# Reading a minibinder interface on a cyanobacterial hydrolase domain

An arginine reaches out from a β-strand of the target and meets a leucine, a tryptophan and an aspartate on one helix of the binder. It shows both sides of arginine chemistry: a charged tip that pairs with acids, and a long stem that nonpolar groups can lie against. The target is an AB hydrolase-1 domain-containing protein from Cyanobacteriota, and its partner is an 81-residue minibinder. Everything said here about structures and binding comes from computational prediction, with nothing measured.

Target sequence: MTQILAVHGWAGHAEQWTYWRRLMEQRQWPMQVMERGYGNNTPTRPSWTDKAGPRVVIAHSLGLHFLPEPLLQEATALVLLGCFTTFVPEGRNGRSTQAGLKGMRAALGSEGEEAMLKRFFQRSNQPLSLSACPPSPLLKGISSEGRQRLHDDLILLETCRNFPLGWPSKARVLVIQGGQDAVVHPNSHQQLLDQLGSQVERIHRGPDWGHALITTEVLAVVERWIESL

Starting binder: MDDDDPNETILALWDRVGKRIAAASPEKVARAAELIERLARRFGVRLEIVVFPSGSRYLSVGYRNPEATKRALRELLRFLR

This is the structural model for those sequences.
């Protein structure tokens, strides 16, 4: 039996997957959704229920780096939506990204926090307008524990340089990227592909897609690929 | 010529090709798909134009031979000019 585990990225939440989960479960693919716990939501700890069939991780952005090592190690397939091994490009090309992350960390817990989050969501949703996406529950409140996780995960964005521990080198990998992604630097997109090498089975890069890749069009691509596993 | 910049990254070239596919008429896309089939055989690469019911389109690429893929994308870009 095919099992799916999905994980959201920085400042995301489990409800982003609701439509995908409904359709995946209609296909008899049980789908667990990991919650990092940024807002008032309790973090979740999913697990594989058996090892008899495909175990598919669907990760968005930084979410790849949230997965516990044992869970990732047992995945047989991965769908990487706007993911990266290195978020801050090396050298001069990383300066703007570093400055942005520093500013975001400084804004957490300050008067500028709400404005920073709105700007991040706007960039994350480009080229889609914010009105085309469900509003983030973070704009309704962030717990003190959630704010600490947001801060720590910005540090993770600043420091990640490789695959997370437990990377399953024999798993099949599908890469989905947005040609208009305003969050992940093009060099970071390229770095992922270079480090994956021949492990990349297929890449889908939509010229009209941004960073917000949990969409109906991407779902169709992902469902078809999972069927082929 | 600007279309043949040898220092352009594969992703930048891919994005330029993708924008042209997205903007092209259905007739031009059909002809591009025929060219893609020939390019795939010639360069040993995997390329496909994916079309959604909405009419939106993008290019799907196998990433086993980046340099050959880049050469195929340049040919496709010239056709889409």
């Amino acid at each position: 039996m095919t099992q799916i585990l999905a994980v959201h990225g920085w400042a995301g939440h489990a409800e982003q997957w609701t439509y995908w989960r409904r359709l995946m479960e209609q296909r008899q693919w049980p789908m667990q959704v990991m919650e990092r716990g940024y807002g008032n939501n309790t973090p979740t700890r999913p697990s594989w229920t058996d090892k008899a069939g495909p175990r598919v991780v669907i990760a968005h952005s930084l979410g790849l780096h949230f997965l516990p090592e044992p869970l990732l190690q047992e995945a047989t397939a991965l769908v990487l939506l706007g993911c990266f091994t290195t978020f801050v490009p090396e050298g001069r090309n990383g300066r703007s990204t570093q400055a942005g992350l520093k500013g975001m960390r400084a804004a957490l817990g300050s008067e500028g926090e709400e404005a920073m989050l709105k700007r991040f969501f706007q960039r994350s949703n480009q080229p889609l307008s914010l009105s085309a996406c469900p509003p983030s529950p973070l704009l309704k409140g962030i717990s003190s524990e959630g704010r600490q996780r947001l801060h720590d995960d910005l540090i993770l964005l600043e420091t990640c340089r490789n695959f997370p521990l437990g990377w399953p080198s024999k798993a099949r990998v599908l890469v989905i990227q947005g040609g208009q992604d305003a969050v992940v630097h093009p060099n970071s997109h390229q770095q992922l592909l270079d480090q994956l090498g021949s492990q990349v089975e297929r890449i889908h890069r939509g010229p009209d897609w941004g960073h917000a890749l949990i969409t109906t069009e991407v779902l169709a691509v992902v469902e078809r690929w999972i069927e082929s596993l | 010529m600007d279309d043949d910049d040898p220092n352009e990254t594969i992703l930048a070239l891919w994005d330029r090709v993708g924008k042209r596919i997205a903007a092209a008429s259905p007739e031009k896309v059909a002809r591009a798909a025929e060219l893609i089939e020939r390019l795939a055989r010639r360069f040993g690469v995997r390329l496909e134009i994916v079309v959604f019911p909405s009419g939106s389109r993008y290019l799907s690429v196998g990433y086993r031979n980046p340099e050959a893929t880049k050469r195929a994308l340049r040919e496709l870009l010239r056709f889409l000019r």

That arginine is the target's R205, and the binder residues around it are L11, W14 and D15. Nearby, the binder's second strand pairs with the target's backbone at I203. On one side of this pairing, binder F52 and Y58 meet target W209 and V221. On the other, binder Y63 rests against target L193 and I203.

Each variant below adds one mutation to the reference, meaning the best design so far. A mutation is carried forward only if it improves the prediction.

## The second strand and its flanks

When Y63T is modeled, the complex with the target is destabilized. The binder's tyrosine, in the loop after the second strand, lays its ring against target L193 and I203 and hydrogen-bonds to Q190 and D194. With threonine, the binder cannot be placed reliably. The shorter side chain probably lacks the reach to do either job.

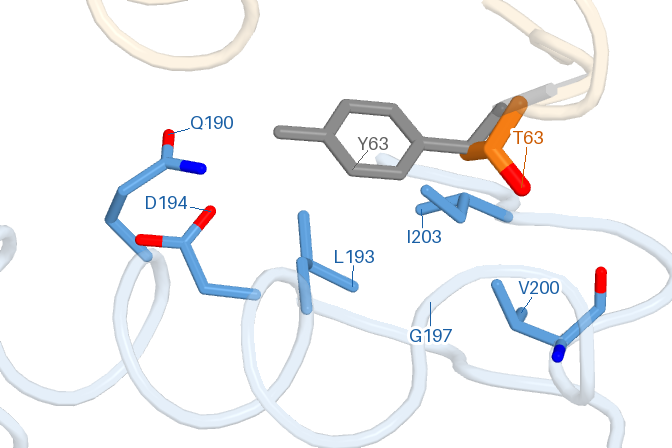
Y63T near target Q190, L193, D194 and I203, with the old side chain in gray, the new one in orange and target residues in blue. These views use one predicted model apiece and draw its polar contacts as dashes; the text follows the consensus of the predictions, so the two can differ.

R57N, on the second strand, makes no real difference to predicted complex formation. Both side chains only graze target P207, and although binder Y58 loses its contact with target G206, the change appears to cost little. The reference keeps its arginine.

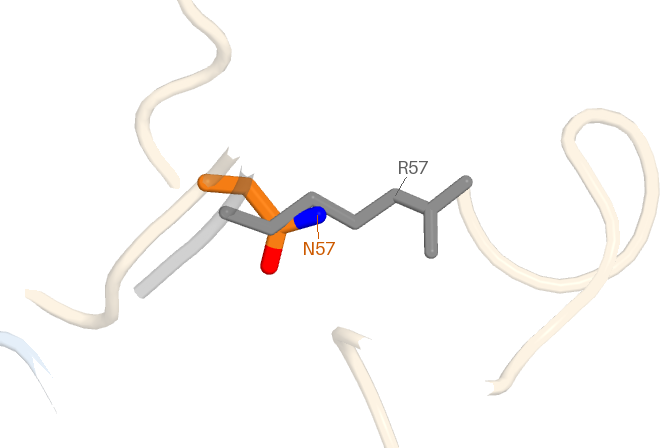
R57N on the binder, with no target residue near enough to be drawn.

The D15E variant is built from the same reference and is predicted to be the weaker binder. Aspartate on the first helix forms a salt bridge with target R205, whereas glutamate leaves no dependable model of the complex. Since the charge is unchanged, the likely problem is geometry: an extra methylene may put the carboxylate in an awkward place.

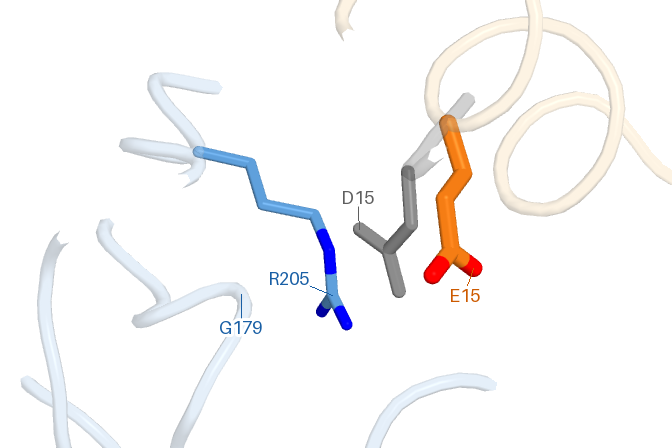
D15E beside target R205 and G179.

With Y58S in place, the binder outperforms the reference by a wide margin in the prediction. The tyrosine on the second strand hydrogen-bonds to target H204 and lies against H204, G206, W209 and V221. Serine keeps the hydrogen bond and the packing with H204 and W209. Elsewhere, binder V50 now meets H204 and binder L59 forms a backbone hydrogen bond with target R205, while Y63 loses its bond to target Q190.

A plausible reading is that the bulky ring props the strands apart, and removing it lets them pair further. Y58S is carried forward.

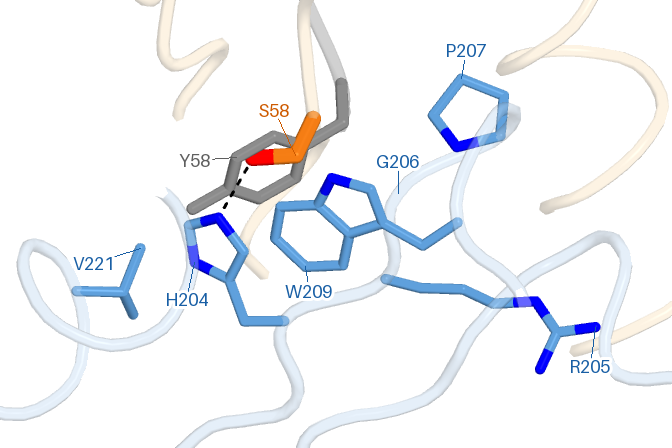
Y58S among target H204, G206, W209 and V221.

With V61A, the binder is expected to rank above this new reference. Either residue makes the same backbone hydrogen bond with target I203, but the neighboring binder S60 gains a hydrogen bond to target H204. Valine is normally the better strand former, so the benefit may come from a smaller side chain letting the strand settle. V61A joins Y58S in the reference.

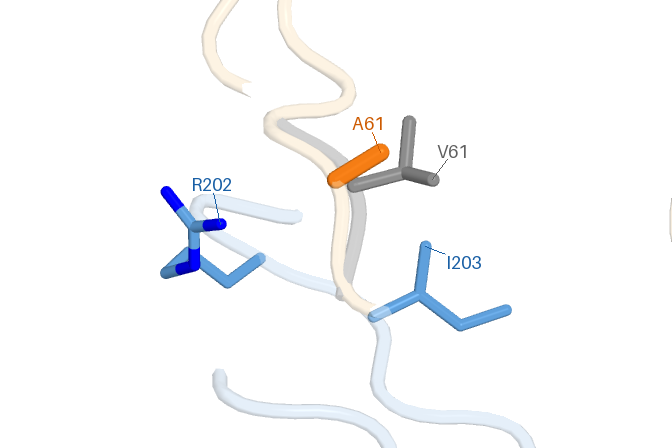
V61A next to target R202 and I203.

## The loop after the second strand

In silico, the G62I variant's affinity is on par with the reference. Glycine and isoleucine alike only brush target E201 and R202, so the added bulk finds little to grip. Binder R46 is no longer close to the like-charged R202, but this brings no evident benefit, and glycine stays.

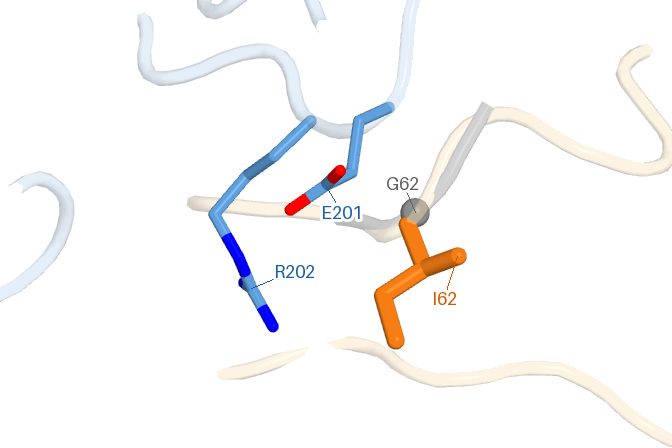
G62I near target E201 and R202.

Modeling Y63E gives a less stable complex. In the current reference, the tyrosine sits on a nonpolar patch formed by target L193, V200 and I203. Glutamate makes no lasting contact with the target, as might be expected of a carboxylate offered a greasy surface. A new hydrogen bond from binder S60 to the backbone of I203 does not make up the difference.

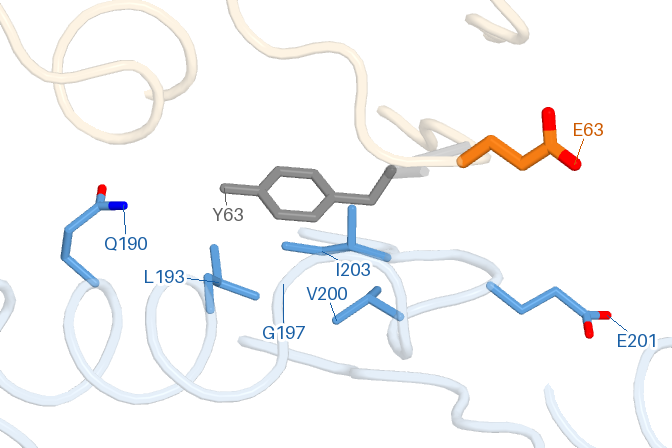
Y63E facing target L193, V200 and I203.

For Y63R, the predicted consequence for complex formation is a loss. Arginine does reach target L193, V200 and I203, and even adds a hydrogen bond to the backbone of L193, so the contacts alone do not explain the result. Taken with threonine and glutamate, it suggests that the patch prefers a large, uncharged ring to a short or charged side chain. Y63 stays.

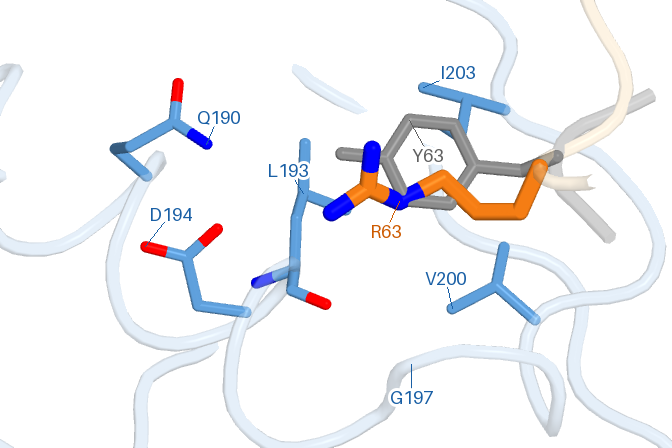
Y63R with target L193, D194, V200 and I203.

## Along the two strands

The L59R variant comes out as a far weaker binder in the prediction. Leucine's contact with the target is a backbone hydrogen bond to R205, which arginine could in principle make too, yet no convincing bound arrangement emerges. A positive charge so near R205 may be repelled, or the leucine may be needed to hold the binder's own fold. The mutation is dropped.

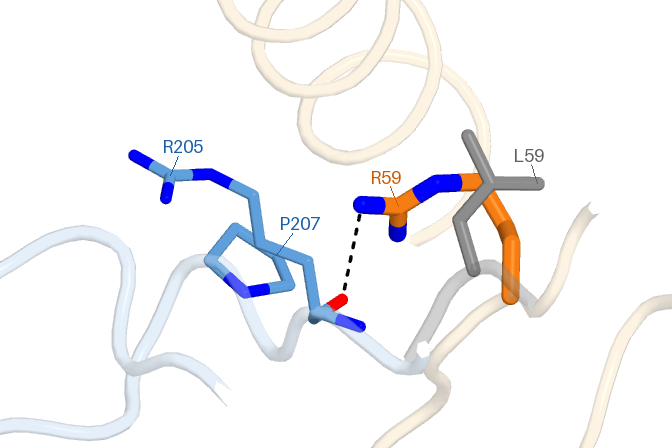
L59R beside target R205 and P207.

With E48Y on its first strand, the modeled binder matches the reference. Glutamate forms a salt bridge with target R224, while tyrosine leans on target R202 instead, and binder R46 is no longer near that arginine. These changes may offset one another, or the salt bridge may be worth little. E48 is retained.

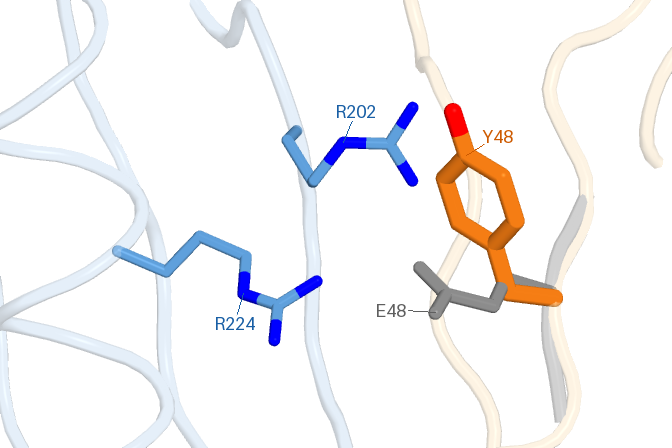
E48Y with target R202 and R224.

S58I is predicted to lift the binder above the reference. Serine here hydrogen-bonds to target H204 and touches W209. Isoleucine gives up the hydrogen bond but nestles along target H204, R205, G206, P207 and W209. Further along, binder S60 gains a hydrogen bond to the backbone of target I203, and binder Y63 recovers its bonds to Q190 and D194.

The order at position 58 is thus isoleucine, then serine, then tyrosine, which suggests a space that suits a medium nonpolar side chain but is cramped for a ring. The reference now carries I58 and A61.

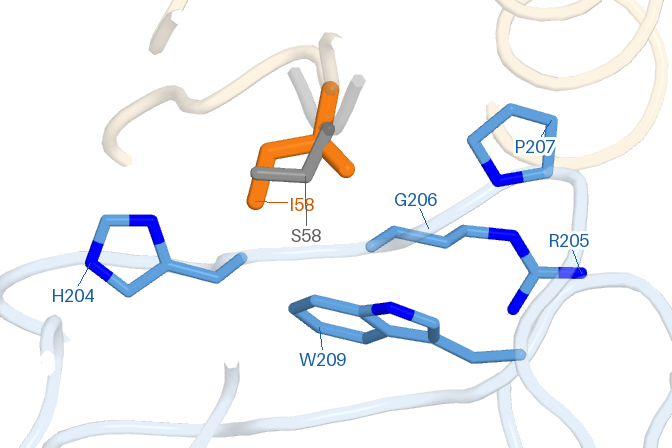
S58I against target H204, R205, G206, P207 and W209.

The computed affinity of E48K is about level with the reference. In this reference the glutamate pairs with target R202, so lysine turns a salt bridge into a meeting of like charges. That sounds costly, but exposed charges are screened by water and long side chains can bend away. With tyrosine also tolerated, position 48 seems to contribute little, and it remains glutamate.

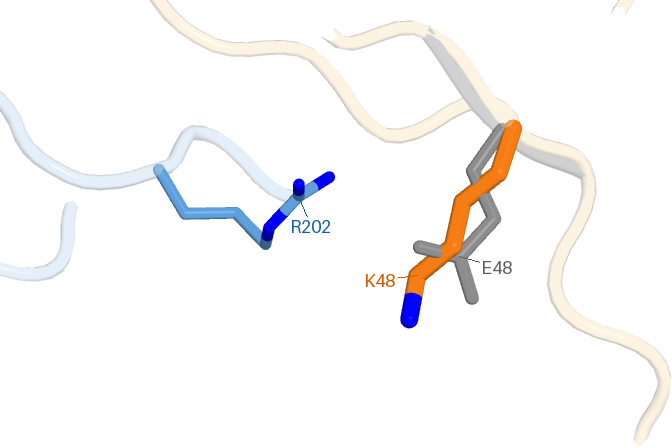
E48K next to target R202.

## The first helix and the first strand

When I10Q is modeled on the first helix, the complex loses stability. Both residues make only glancing contact with target Q190, so the direct contacts offer no explanation. The losses lie elsewhere: binder S54 no longer hydrogen-bonds to target E217, I58 leaves target R205, and Y63 leaves target G197. Perhaps the isoleucine helps position the binder's own parts. It stays in the reference.

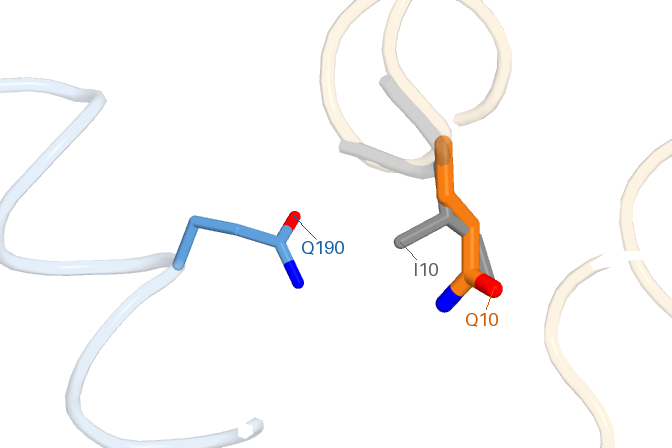
I10Q near target Q190.

F52N, on the first strand, brings a loss in predicted binding. Phenylalanine covers target W209, E217 and V221, whereas asparagine only skims E217, V221 and R224. Binder S54 also loses its hydrogen bond to E217, and I58 comes away from target G206 and P207. A small polar amide is probably a poor substitute for a ring against tryptophan and valine, and F52 is kept.

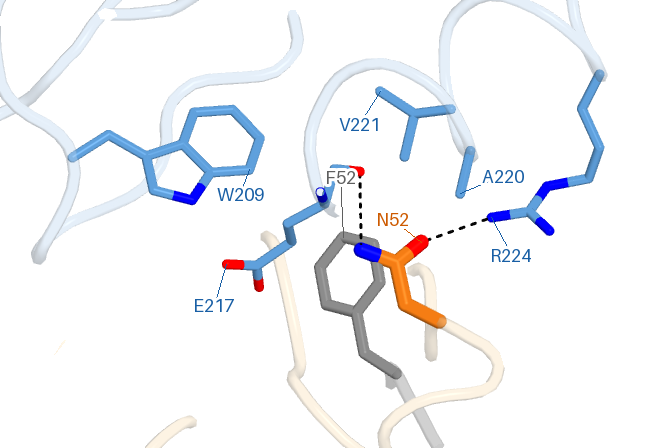
F52N facing target W209, E217, V221 and R224.

The I10Y variant is predicted to be neither stronger nor weaker than the reference. Tyrosine, like isoleucine, hardly reaches target Q190. Binder W14 gains a hydrogen bond to the backbone of target R205, while I58 loses its contact with that residue. Set beside glutamine, the result suggests that position 10 benefits from hydrophobic bulk without needing a particular shape. The reference is unchanged.

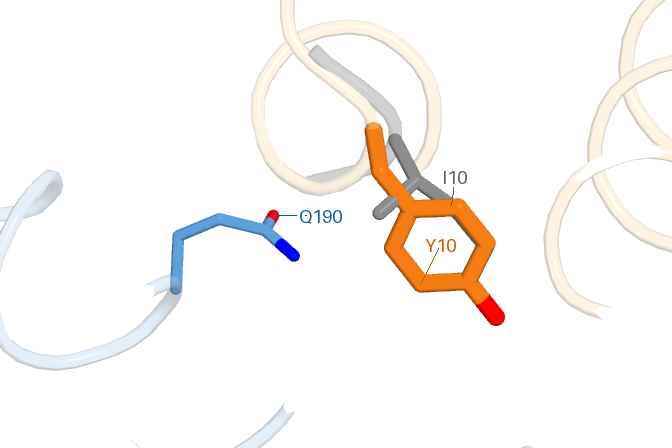
I10Y near target Q190.

With L11A in place, the modeled binder underperforms the reference. Leucine fits among target H189, Q190, L193 and R205, bridging a helix and a strand, while alanine is left with faint contact to Q190 and R205. The surroundings shift as well. Binder D15 packs against R205, and R46 and Y63 form hydrogen bonds through their backbones to target R202 and E201, respectively. Meanwhile, E48 loses its salt bridge and I58 parts from target R205 and P207. The new contacts apparently cannot pay for the space left empty, and leucine stays.

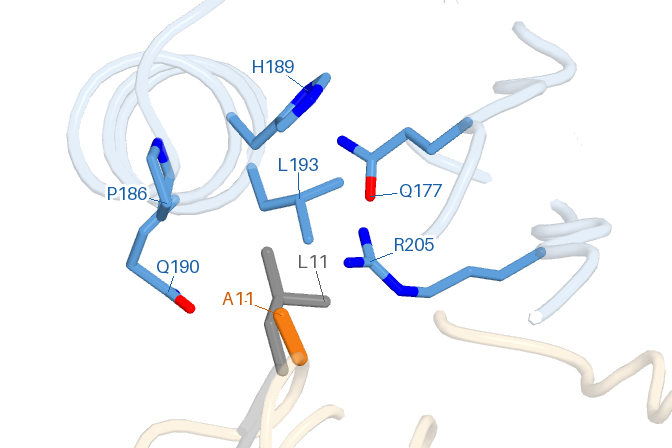
L11A among target H189, Q190, L193 and R205.

With W14K, the binder is expected to rank far below the reference. Tryptophan spreads its broad ring over target I203 and R205, and with lysine the prediction fails to settle on a trustworthy complex. The mutation probably does double harm, removing a flat packing surface while bringing a positive charge toward the arginine. It is not carried forward.

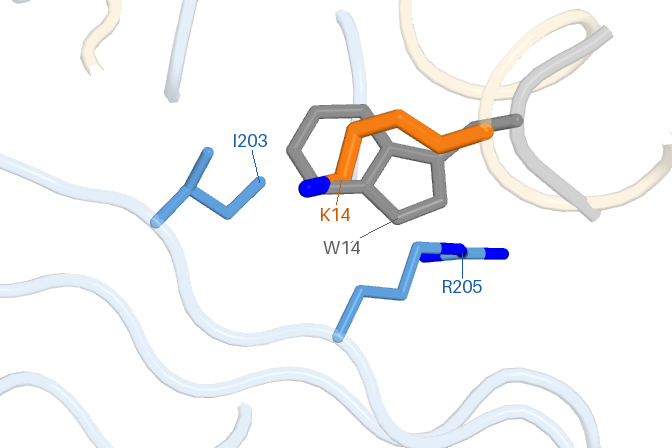
W14K beside target I203 and R205.

## The whole interface

The best design of the series differs from the start by Y58I, reached by way of serine, and V61A. It is predicted to bind far better than the starting binder, and its interface is modeled with confidence.

Final binder: MDDDDPNETILALWDRVGKRIAAASPEKVARAAELIERLARRFGVRLEIVVFPSGSRILSAGYRNPEATKRALRELLRFLR

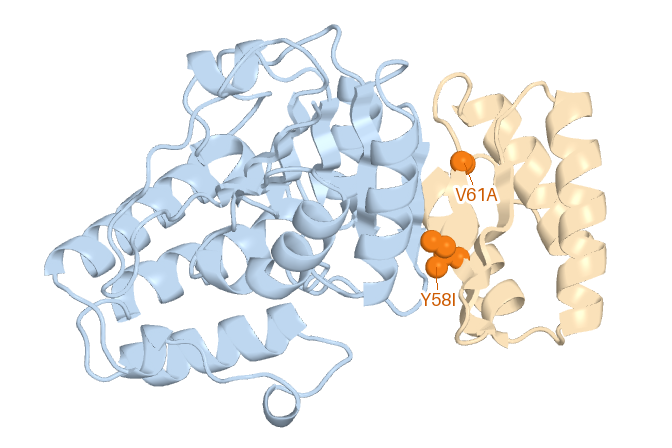
The final complex, with the target in pale blue, the binder in pale orange and the side chains that differ from the start, I58 and A61, as orange spheres.

## What this target wants from a binder

The predictions favor a binder strand that pairs with the target's backbone at I203 and R205, with side chains modest enough to allow a close approach. That means isoleucine at binder position 58 ahead of serine and well ahead of tyrosine, alanine over valine at 61, and leucine rather than arginine at 59. Between them, S60 supplies hydrogen bonds, although no variant tests it directly.

On either side, the models favor aromatic rings: F52 against target W209 and V221, and Y63 against target L193, V200 and I203. Around target R205, they favor the bulk of L11, the broad ring of W14 and the short acid D15. Binder position 10 does better with a large, mostly nonpolar residue, even though it scarcely meets the target.

Binder positions 48, 57 and 62 tolerate the mutations tried without benefiting from them. What the predictions penalize is shrinking L11, lengthening D15, trading the aromatic rings for small polar or charged groups and, most heavily, putting a positive residue at 14 or 59, next to the target's R205.